# Designing an antibody Fv against an HPr-rel-A system PqqD family protein

Target, a PqqD family protein from Alphaproteobacteria: MSAGPNNDDWVWVANPDHYILHEIGDSTFAFSRVSGTTHMLNLVSRAMLDYLAEHPKTLTQIIAGFAAYLEVPPEECPSGVVRRLFGELDEVGLVERVEP

Starting Fv, with heavy (HC) and light (LC) chains each numbered sequentially: VH: DVQLQESGPSLVKPSQTLSLTCSVTGDSITSGRWSWIRKFPGNRLEYMGYVWGGDYTGYNPSLKSRISITRDTSKNQYYLDLNSVTTEDTATYYCANGSFDYWGQGTLVTVSA VL: DIVLTQSPATLSVTPGNSVSLSCRASQSIYDFLHWYQQKSHESPRLLIKFADERASGIPSRFSGSGSGTDFTLSINSVETEDFGMYFCQQSYRLLSTFGGGTKLEIK

Predicted complex (target, then binder):
Amino acid sequence: MSAGPNNDDWVWVANPDHYILHEIGDSTFAFSRVSGTTHMLNLVSRAMLDYLAEHPKTLTQIIAGFAAYLEVPPEECPSGVVRRLFGELDEVGLVERVEP
Amino acid sequence: DVQLQESGPSLVKPSQTLSLTCSVTGDSITSGRWSWIRKFPGNRLEYMGYVWGGDYTGYNPSLKSRISITRDTSKNQYYLDLNSVTTEDTATYYCANGSFDYWGQGTLVTVSA
Amino acid sequence: DIVLTQSPATLSVTPGNSVSLSCRASQSIYDFLHWYQQKSHESPRLLIKFADERASGIPSRFSGSGSGTDFTLSINSVETEDFGMYFCQQSYRLLSTFGGGTKLEIK
């Protein structure tokens, strides 16, 4: 899901009904019921997934709030890092755009 | 265990607003999706809509702009307002959690002059 | 909107016999199809989630199958407690929809 104009006002969600999580050690394996594929998530990617599962958010809201969600200083979550983490979840089908 | 309980009037006059409360215990409504569903005479179920964390809502298009679903997280309650009711809004109203594995007992609301 | 069409509208069966109930979606909903039972004066009870997964506490005589657009609820050896309404529901979209229901009644 790349190439188009960056639209930070689109609403996204991680719908827990659409994936299954298995924790093995410090790693989380996420199976997408939509894509049928399994992906390994590190702690930060898992936190992003959980953050988006709390309720739908725009990318603007994710960028503004993710550092506080992690309880870290804002400089540890610059917008580029947040966008990359989000984009990885989108590429593997673990988050979805909420249709208007 | 999670429990949901509907409350509100059992009789509403046409053109008025139907207002119902769902009280939730055993889980917090601060996150997740919380729904309203109704069952008409004749056993048809209609999904009415939801409120989610961050006060995000989604509504059945057939109810257009006359529905509003809101919440009060300090009371762990969420609400249904249905404006301009007619006799066709007579139904049993249910609240349910996002996975629909917990439902309230249902409350019959009759719309009659 | 995703329309779910249930058939038949009414199904009469003698206890001990087996039945199948159909639900068809107007577009693919993958496996995001759930089945509910509702008896008179009760709230709906989740039977099958995600097309084929029995919910906790549901007897093994209930089973589900299907994916995409065509789904089936099967009840082996119907018992007298099984009579009532059966609904399918899709959760592929955040705005869910229900099928029109199948009434299971004694023959």
């Amino acid at each position: 899901m790349s190439a188009g104009p960056n639209n930070d006002d689109w609403v996204w969600v991680a719908n827990p009904d659409h994936y299954i999580l298995h924790e093995i050690g410090d790693s989380t394996f996420a199976f997408s019921r939509v894509s049928g594929t399994t992906h390994m998530l590190n702690l930060v990617s898992r936190a992003m997934l959980d953050y988006l599962a709390e309720h739908p958010k725009t990318l603007t809201q994710i960028i503004a709030g993710f550092a506080a969600y992690l309880e870290v200083p804002p400089e540890e979550c610059p917008s580029g890092v947040v966008r990359r983490l989000f984009g990885e979840l989108d590429e593997v089908g673990l988050v979805e755009r909420v249709e208007p | 265990d999670v429990q949901l309980q509907e409350s509100g009037p059992s009789l509403v006059k046409p053109s008025q607003t139907l207002s119902l409360t769902c009280s939730v215990t055993g889980d917090s409504i601060t996150s997740g999706r919380w729904s309203w569903i109704r069952k008409f005479p004749g056993n048809r179920l209609e999904y009415m809509g939801y409120v989610w964390g961050g006060d995000y809502t989604g509504y059945n298009p057939s109810l257009k702009s006359r529905i509003s679903i809101t919440r009060d997280t300090s009371k762990n309650q969420y609400y249904l307002d249905l404006n301009s009711v007619t006799t066709e809004d007579t139904a049993t109203y249910y609240c349910a959690n996002g996975s629909f594995d917990y439902w309230g007992q249902g409350t019959l609301v009759t719309v009659s002059a | 909107d995703i329309v779910l069409t249930q058939s038949p509208a009414t199904l009469s069966v003698t206890p001990g016999n087996s039945v199948s109930l159909s639900c068809r979606a107007s577009q693919s909903i993958y496996d995001f199809l759930h089945w509910y039972q509702q008896k008179s004066h009760e709230s709906p009870r989740l039977l099958i989630k995600f097309a084929d997964e029995r919910a906790s506490g549901i007897p093994s005589r209930f089973s589900g199958s299907g994916s995409g657009t065509d789904f089936t609820l099967s009840i082996n050896s119907v018992e007298t407690e099984d009579f009532g309404m059966y609904f399918c529901q899709q959760s592929y979209r955040l705005l869910s929809t229900f099928g029109g229901g199948t009434k299971l009644e004694i023959k």

All structures and outcomes here are computed predictions, and none has been measured.

## Round 1: HC Ser31 to Tyr

Q: Does HC Ser31 to Tyr reduce the binder's predicted affinity?

A: No, it stays about the same. In CDR-H1, serine grazes target Glu54 and the larger tyrosine packs against it, to no evident benefit. The starting design remains the current lead.

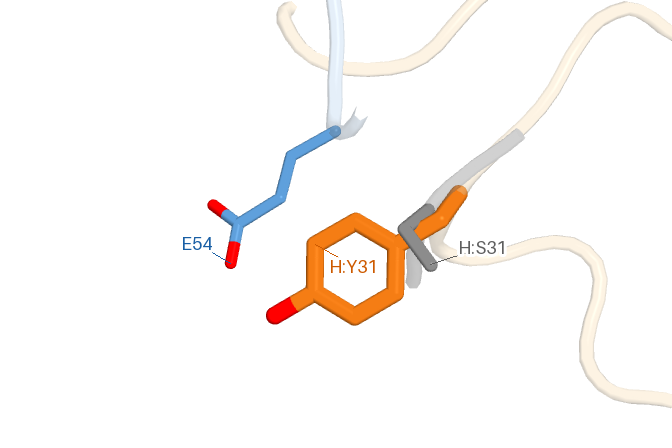
HC Ser31 to Tyr beside target Glu54, with the old side chain gray, the new one orange and target residues blue. Throughout, dashed lines are the polar contacts of just the one model drawn; only those that persist from model to model count as bonds in the text.

## Round 2: HC Tyr56 to Phe, LC Glu53 to Tyr

Q: How do these edits affect the modelled bound state?

A: It is destabilised, and both are dropped. HC Tyr56 in CDR-H2 rests on target Val11, Pro56 and Val98, while LC Glu53 in CDR-L2 forms a salt bridge with target Arg33. The variant has no reliable pose. Losing the charge pair may matter, though the missing hydroxyl could too.

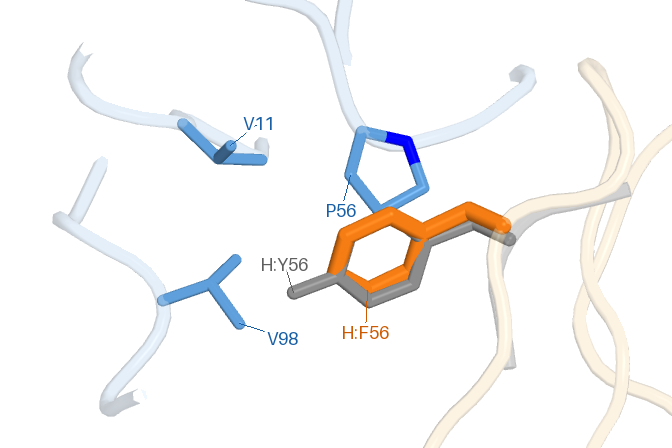
HC Tyr56 to Phe near target Val11, Pro56 and Val98.

## Round 3: HC Thr30 to Ser, LC Tyr30 to His, LC Ser91 to Arg

Q: Does this variant show enhanced predicted affinity over the current lead?

A: Yes, and it becomes the current lead. In CDR-L3, LC Ser91 only brushes the target, whereas arginine reaches target Asp17 for a salt bridge. The unedited HC Arg33 gains one there too. HC residue 30 makes no steady contact and LC residue 30 only faint ones, so charge pairing is the likeliest explanation.

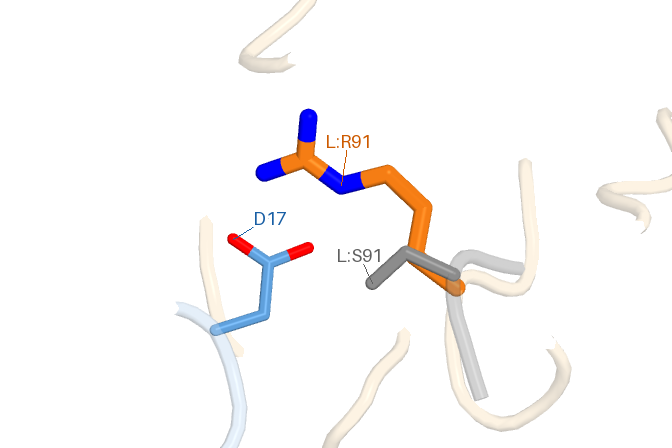
LC Ser91 to Arg beside target Asp17.

## Round 4: LC His30 to Tyr, LC Glu53 to Thr, LC Arg91 to Ser

Q: Do these edits reduce predicted affinity?

A: Yes, and they are discarded. No dependable pose emerges. LC His30 contributes little contact, but the other edits remove the charges paired with target Arg33 and Asp17, which plausibly loosens the light chain's hold.

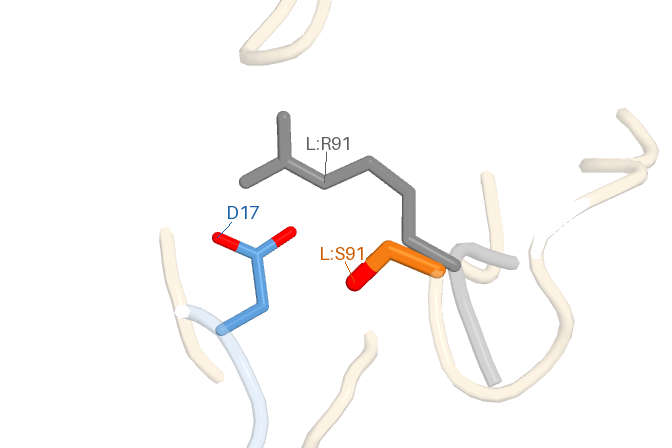
LC Arg91 to Ser beside target Asp17.

## Round 5: HC Tyr56 to Asp, LC Phe50 to Tyr

Q: What is this pair's impact on the modelled bound state?

A: It is essentially unaltered, so the current lead stands. HC Asp56 gives up packing on target Val11, keeps Pro56 and hydrogen-bonds to His55. In CDR-L2, LC Tyr50 retains the ring's packing on target Asp17 and Arg33 and adds a hydrogen bond to the Asp17 backbone. Polar gains may offset lost packing.

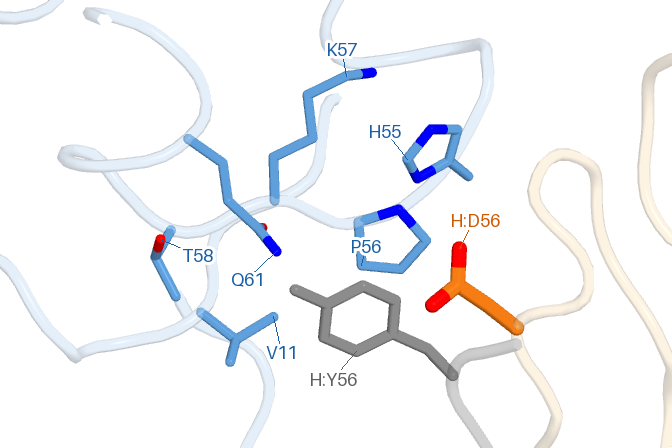
HC Tyr56 to Asp near target Val11, His55 and Pro56.

## Round 6: HC Tyr50 to Phe, LC Arg91 to Lys, LC Leu94 to Phe

Q: Is predicted affinity enhanced in this variant?

A: No, it is greatly diminished, and the edits are dropped. HC Tyr50 has no steady contact, LC Arg91 pairs with target Asp17, and LC Leu94 in CDR-L3 packs on target Asn15 and Val98. The variant cannot be placed confidently. Lysine keeps the charge but lacks arginine's forked tip, and phenylalanine is bulkier than leucine; either could contribute.

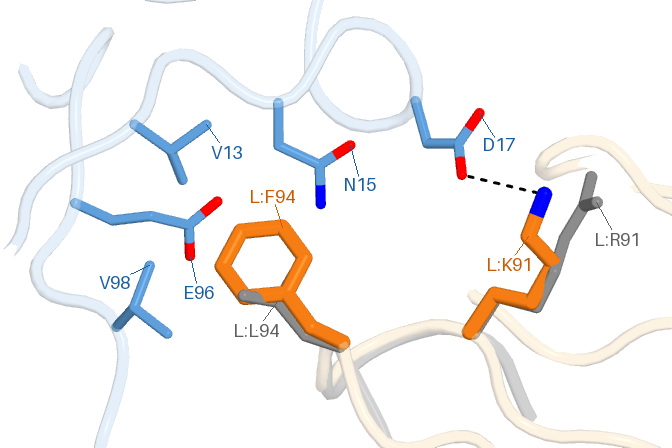
LC Leu94 to Phe and LC Arg91 to Lys near target Asn15, Asp17 and Val98.

## Round 7: HC Gly54 to Asn

Q: Does HC Gly54 to Asn reduce predicted affinity?

A: No, it raises it, and the edit is kept. Glycine in CDR-H2 hardly reaches target His55, whereas asparagine packs against it and hydrogen-bonds to it. HC Trp52 also gains packing on target Glu54. A small amide seems well suited to this polar neighbour.

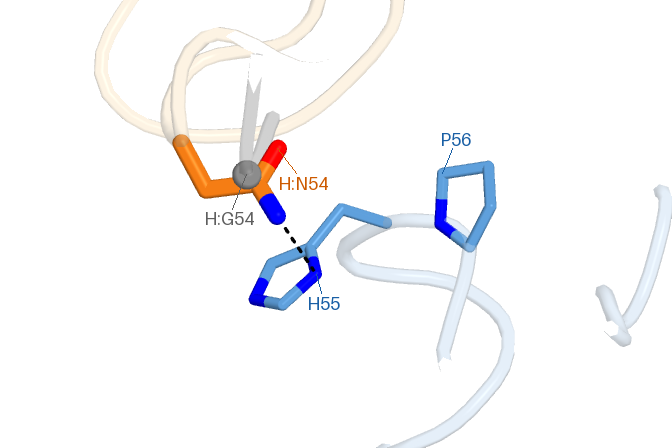
HC Gly54 to Asn beside target His55 and Pro56.

## Round 8: LC Leu94 to Trp

Q: How would you characterise this edit's impact on the modelled bound state?

A: It is strongly destabilised, so leucine stays. Leucine lies against target Val98, while tryptophan yields no credible pose. Together with round 6, this suggests little room for an aromatic ring.

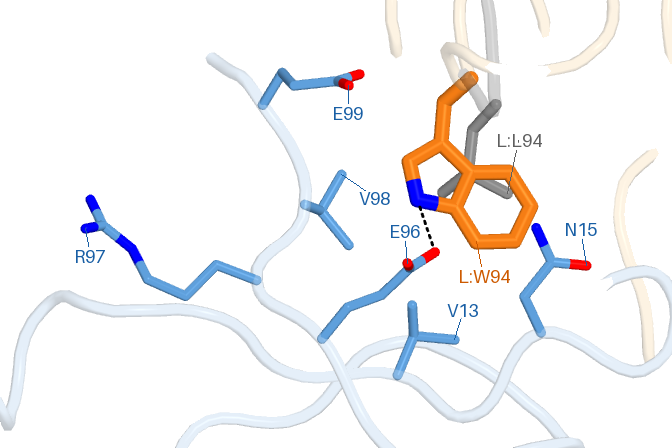
LC Leu94 to Trp near target Val13, Asn15 and Val98.

## Round 9: LC Phe32 to Trp

Q: Does the LC Phe32 to Trp variant show enhanced predicted affinity?

A: No, it is sharply diminished, and the edit is dropped. The CDR-L1 phenylalanine nestles against target His18, Arg33 and Val34, but with tryptophan the pose becomes uncertain. The larger ring may be hard to accommodate among its present neighbours.

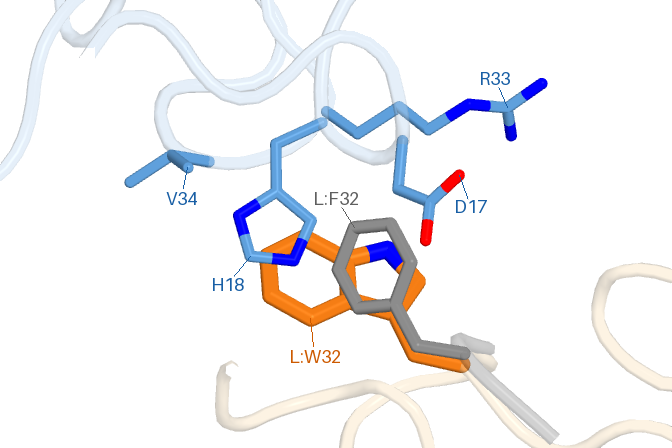
LC Phe32 to Trp among target Asp17, His18, Arg33 and Val34.

## Round 10: HC Asn54 to Gly, LC Arg91 to Ser

Q: Do these reversions reduce predicted affinity?

A: Yes, and neither is kept. HC Gly54 loses the hydrogen bond and packing with target His55. LC Ser91 loses the salt bridge to target Asp17, and a backbone hydrogen bond to His18 apparently cannot cover both losses.

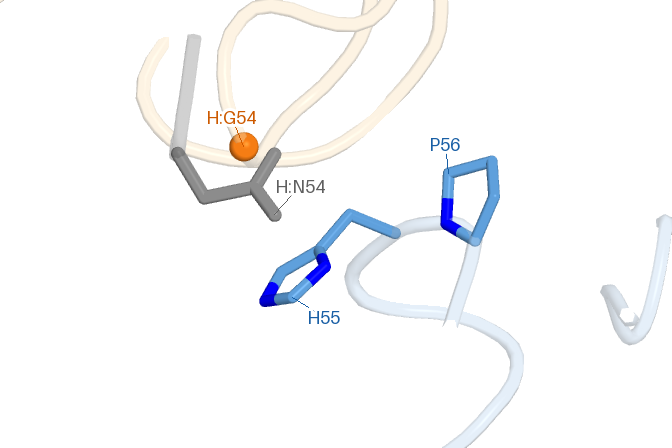
HC Asn54 to Gly beside target His55 and Pro56.

## Round 11: HC Asn54 to Thr, LC Phe32 to Tyr, LC Phe50 to Glu

Q: What happens to the modelled bound state?

A: It is about as stable, and the current lead stays. HC Thr54 only skims target His55, LC Tyr32 loses Val34, and LC Glu50 packs on Arg33 but no longer on Asp17. Compensation may come from HC Trp52, which leaves target Glu54 but gains Pro16 and a hydrogen bond to the Ala53 backbone.

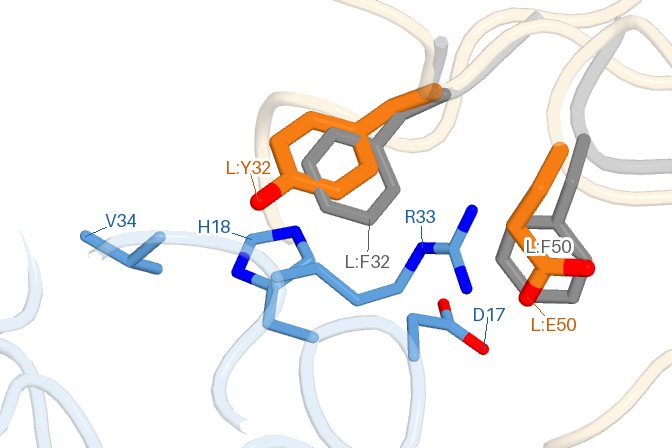
LC Phe32 to Tyr and LC Phe50 to Glu near target Asp17, His18, Arg33 and Val34.

## Round 12: HC Ser30 to Thr, HC Asn54 to Gly

Q: Does this variant improve on the current lead's predicted affinity?

A: No, it falls short and is set aside. Neither residue at HC position 30 contacts the target steadily. The likelier cost is glycine giving up the hold on target His55, in keeping with round 7.

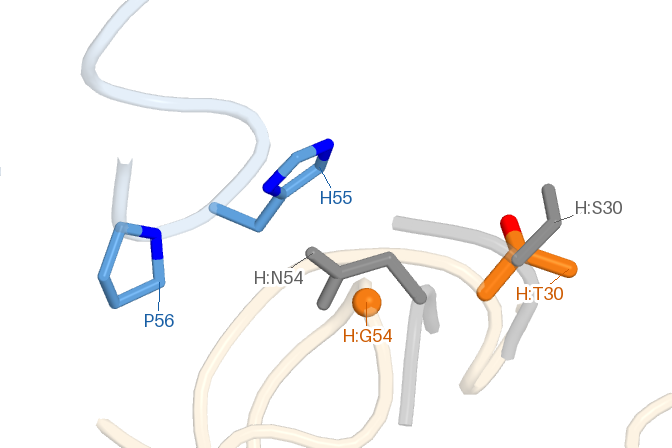
HC Asn54 to Gly and HC Ser30 to Thr, with target His55 and Pro56.

## Round 13: LC Asp31 to Ser, LC Phe32 to Trp, LC Phe50 to Pro

Q: Do these edits lower predicted affinity?

A: Yes, and they are dropped. LC Ser31 loses aspartate's faint touch on target Arg33, and LC Pro50 keeps Arg33 but loses Asp17. LC Trp32 now packs on the same residues as phenylalanine, perhaps because its neighbours are smaller. LC Tyr92, however, loses its backbone hydrogen bond to target His18, while LC Arg91 gains one.

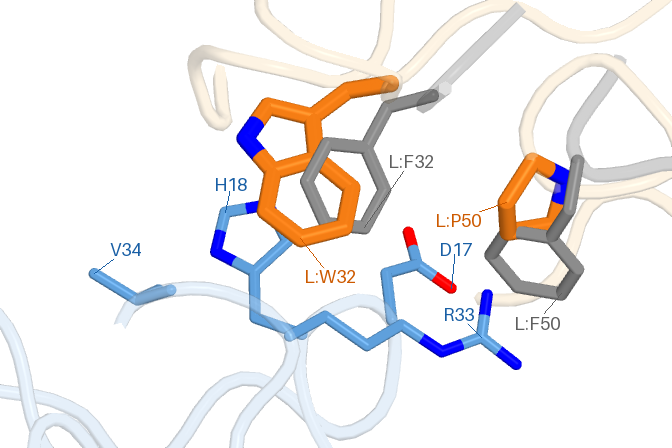
LC Phe32 to Trp and LC Phe50 to Pro near target Asp17, His18, Arg33 and Val34.

## Round 14: HC Ser31 to Tyr, LC Phe32 to Tyr, LC Phe50 to His

Q: How does the modelled bound state respond?

A: It is severely destabilised, and nothing carries forward. Both phenylalanines that pack on target Arg33 become more polar rings, and no trustworthy pose results. Each tyrosine edit appears earlier without a net penalty, so histidine or the combination may be responsible.

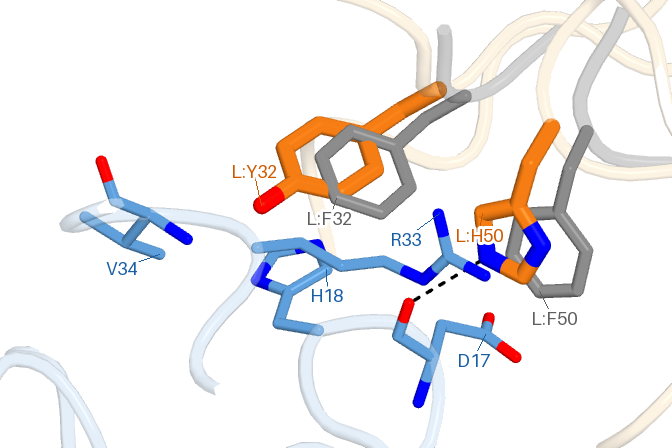
LC Phe32 to Tyr and LC Phe50 to His near target Asp17, His18, Arg33 and Val34.

## Round 15: HC Asn54 to Gly, HC Ser99 to Gly, LC His30 to Tyr

Q: Is predicted affinity enhanced here?

A: No, it is diminished, so the current lead holds. HC residue 99 in CDR-H3 has no steady contact either way, and LC Tyr30 packs more fully on target Val34. That seems insufficient to repay HC Gly54's lost contacts with target His55.

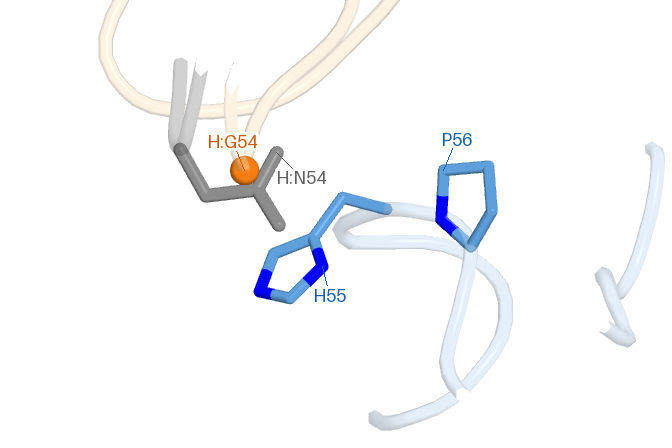
HC Asn54 to Gly next to target His55 and Pro56.

## Round 16: HC Trp52 to Tyr, LC Tyr92 to Lys

Q: Does this pair reduce predicted affinity?

A: No, it raises it greatly, and both are kept. In CDR-H2, the smaller HC Tyr52 releases target Val13 but still packs on Glu54, His55 and Pro56. LC Lys92 preserves the backbone hydrogen bond to target His18. Nearby, LC Arg91 adds another, and LC Arg93 packs on target Glu99. The interface may settle better, but these contacts do not fully explain so large a gain or single out either edit.

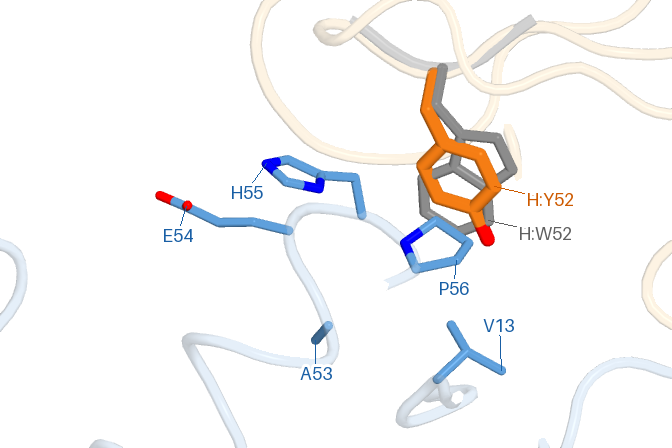
HC Trp52 to Tyr near target Val13, Glu54, His55 and Pro56.

## Round 17: HC Ser31 to Arg, HC Gly32 to Tyr, LC Phe32 to Leu

Q: What do these edits do to the modelled bound state?

A: They stabilise it, giving a new current lead. HC Arg31 adds a salt bridge to the existing packing on target Glu54. HC Tyr32 keeps glycine's backbone hydrogen bond to Glu54 and packs on it and Ala53. LC Leu32 trades target Val34 for Asp17, retaining His18 and Arg33. Meanwhile, HC Asn54 shifts its hydrogen bond from target His55 to the Pro56 backbone. The closer hold on Glu54 plausibly helps, though credit cannot be divided.

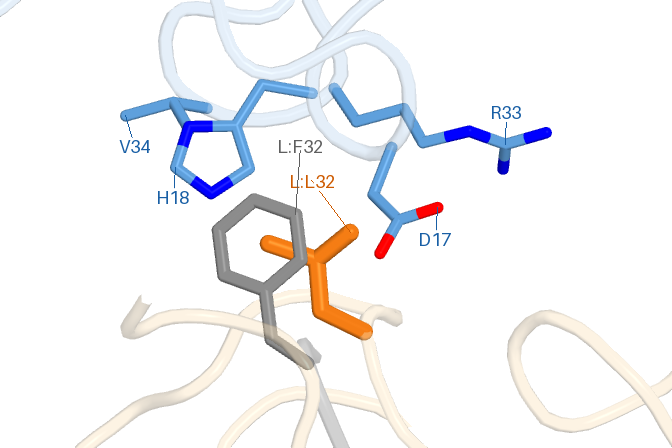
LC Phe32 to Leu among target Asp17, His18, Arg33 and Val34.

## Round 18: HC Asn54 to Val, LC Phe50 to His

Q: Does this variant show enhanced predicted affinity?

A: No, it is diminished, and both edits are dropped. HC Val54 has no amide to bond with the target Pro56 backbone and scarcely meets His55. LC His50 hydrogen-bonds to target Arg33 but stops packing on Asp17, as does LC Leu32. These losses seem to outweigh the gains.

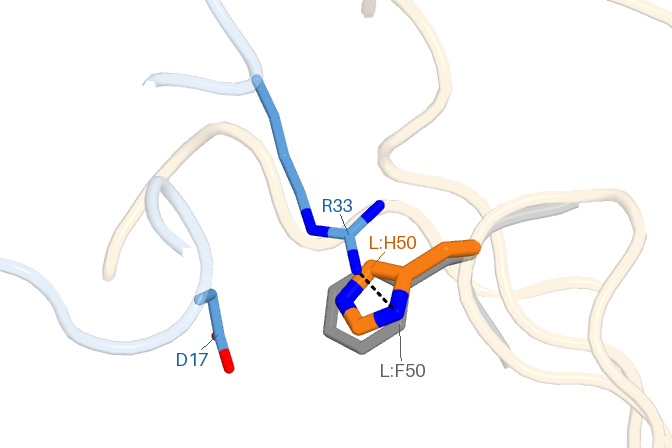
LC Phe50 to His beside target Asp17 and Arg33.

## What this target wants from a binder

The best design comes from round 17 and is predicted to bind far better than the start: VH: DVQLQESGPSLVKPSQTLSLTCSVTGDSISRYRWSWIRKFPGNRLEYMGYVYGNDYTGYNPSLKSRISITRDTSKNQYYLDLNSVTTEDTATYYCANGSFDYWGQGTLVTVSA VL: DIVLTQSPATLSVTPGNSVSLSCRASQSIHDLLHWYQQKSHESPRLLIKFADERASGIPSRFSGSGSGTDFTLSINSVETEDFGMYFCQQRKRLLSTFGGGTKLEIK

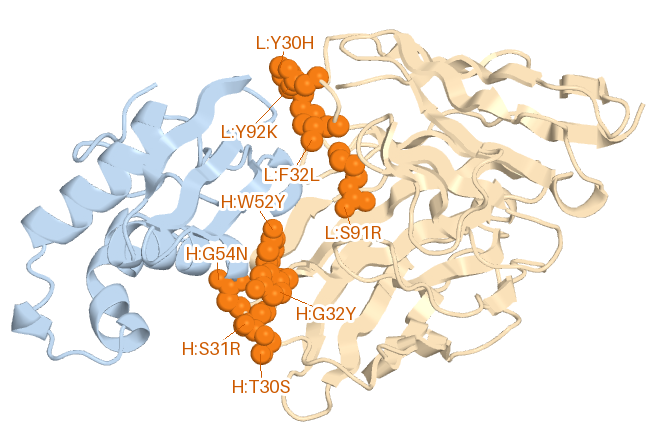
The final complex, with the target pale blue, the binder pale orange and side chains that differ from the start as orange spheres.

The predictions favor opposite charges at three target residues: LC Arg91 for Asp17, HC Arg31 for Glu54, and LC Asp31 and LC Glu53 for Arg33.

Along the target's stretch from Ala53 to Pro56, they favor tyrosine packing at HC 32 and HC 52 and a small hydrogen-bonding amide at HC 54. HC Tyr56 covers target Val11, Pro56 and Val98, although a variant with aspartate there fares comparably. On the light chain, leucine suits positions 32 and 94, LC Phe50 spans target Asp17 and Arg33, and LC Lys92 holds target His18 through its backbone.

They disfavor tryptophan at LC 32 or LC 94 and glycine at HC 54. Variants replacing LC Glu53 or LC Arg91, or placing histidine at LC 50, also fare worse, though always with other edits present.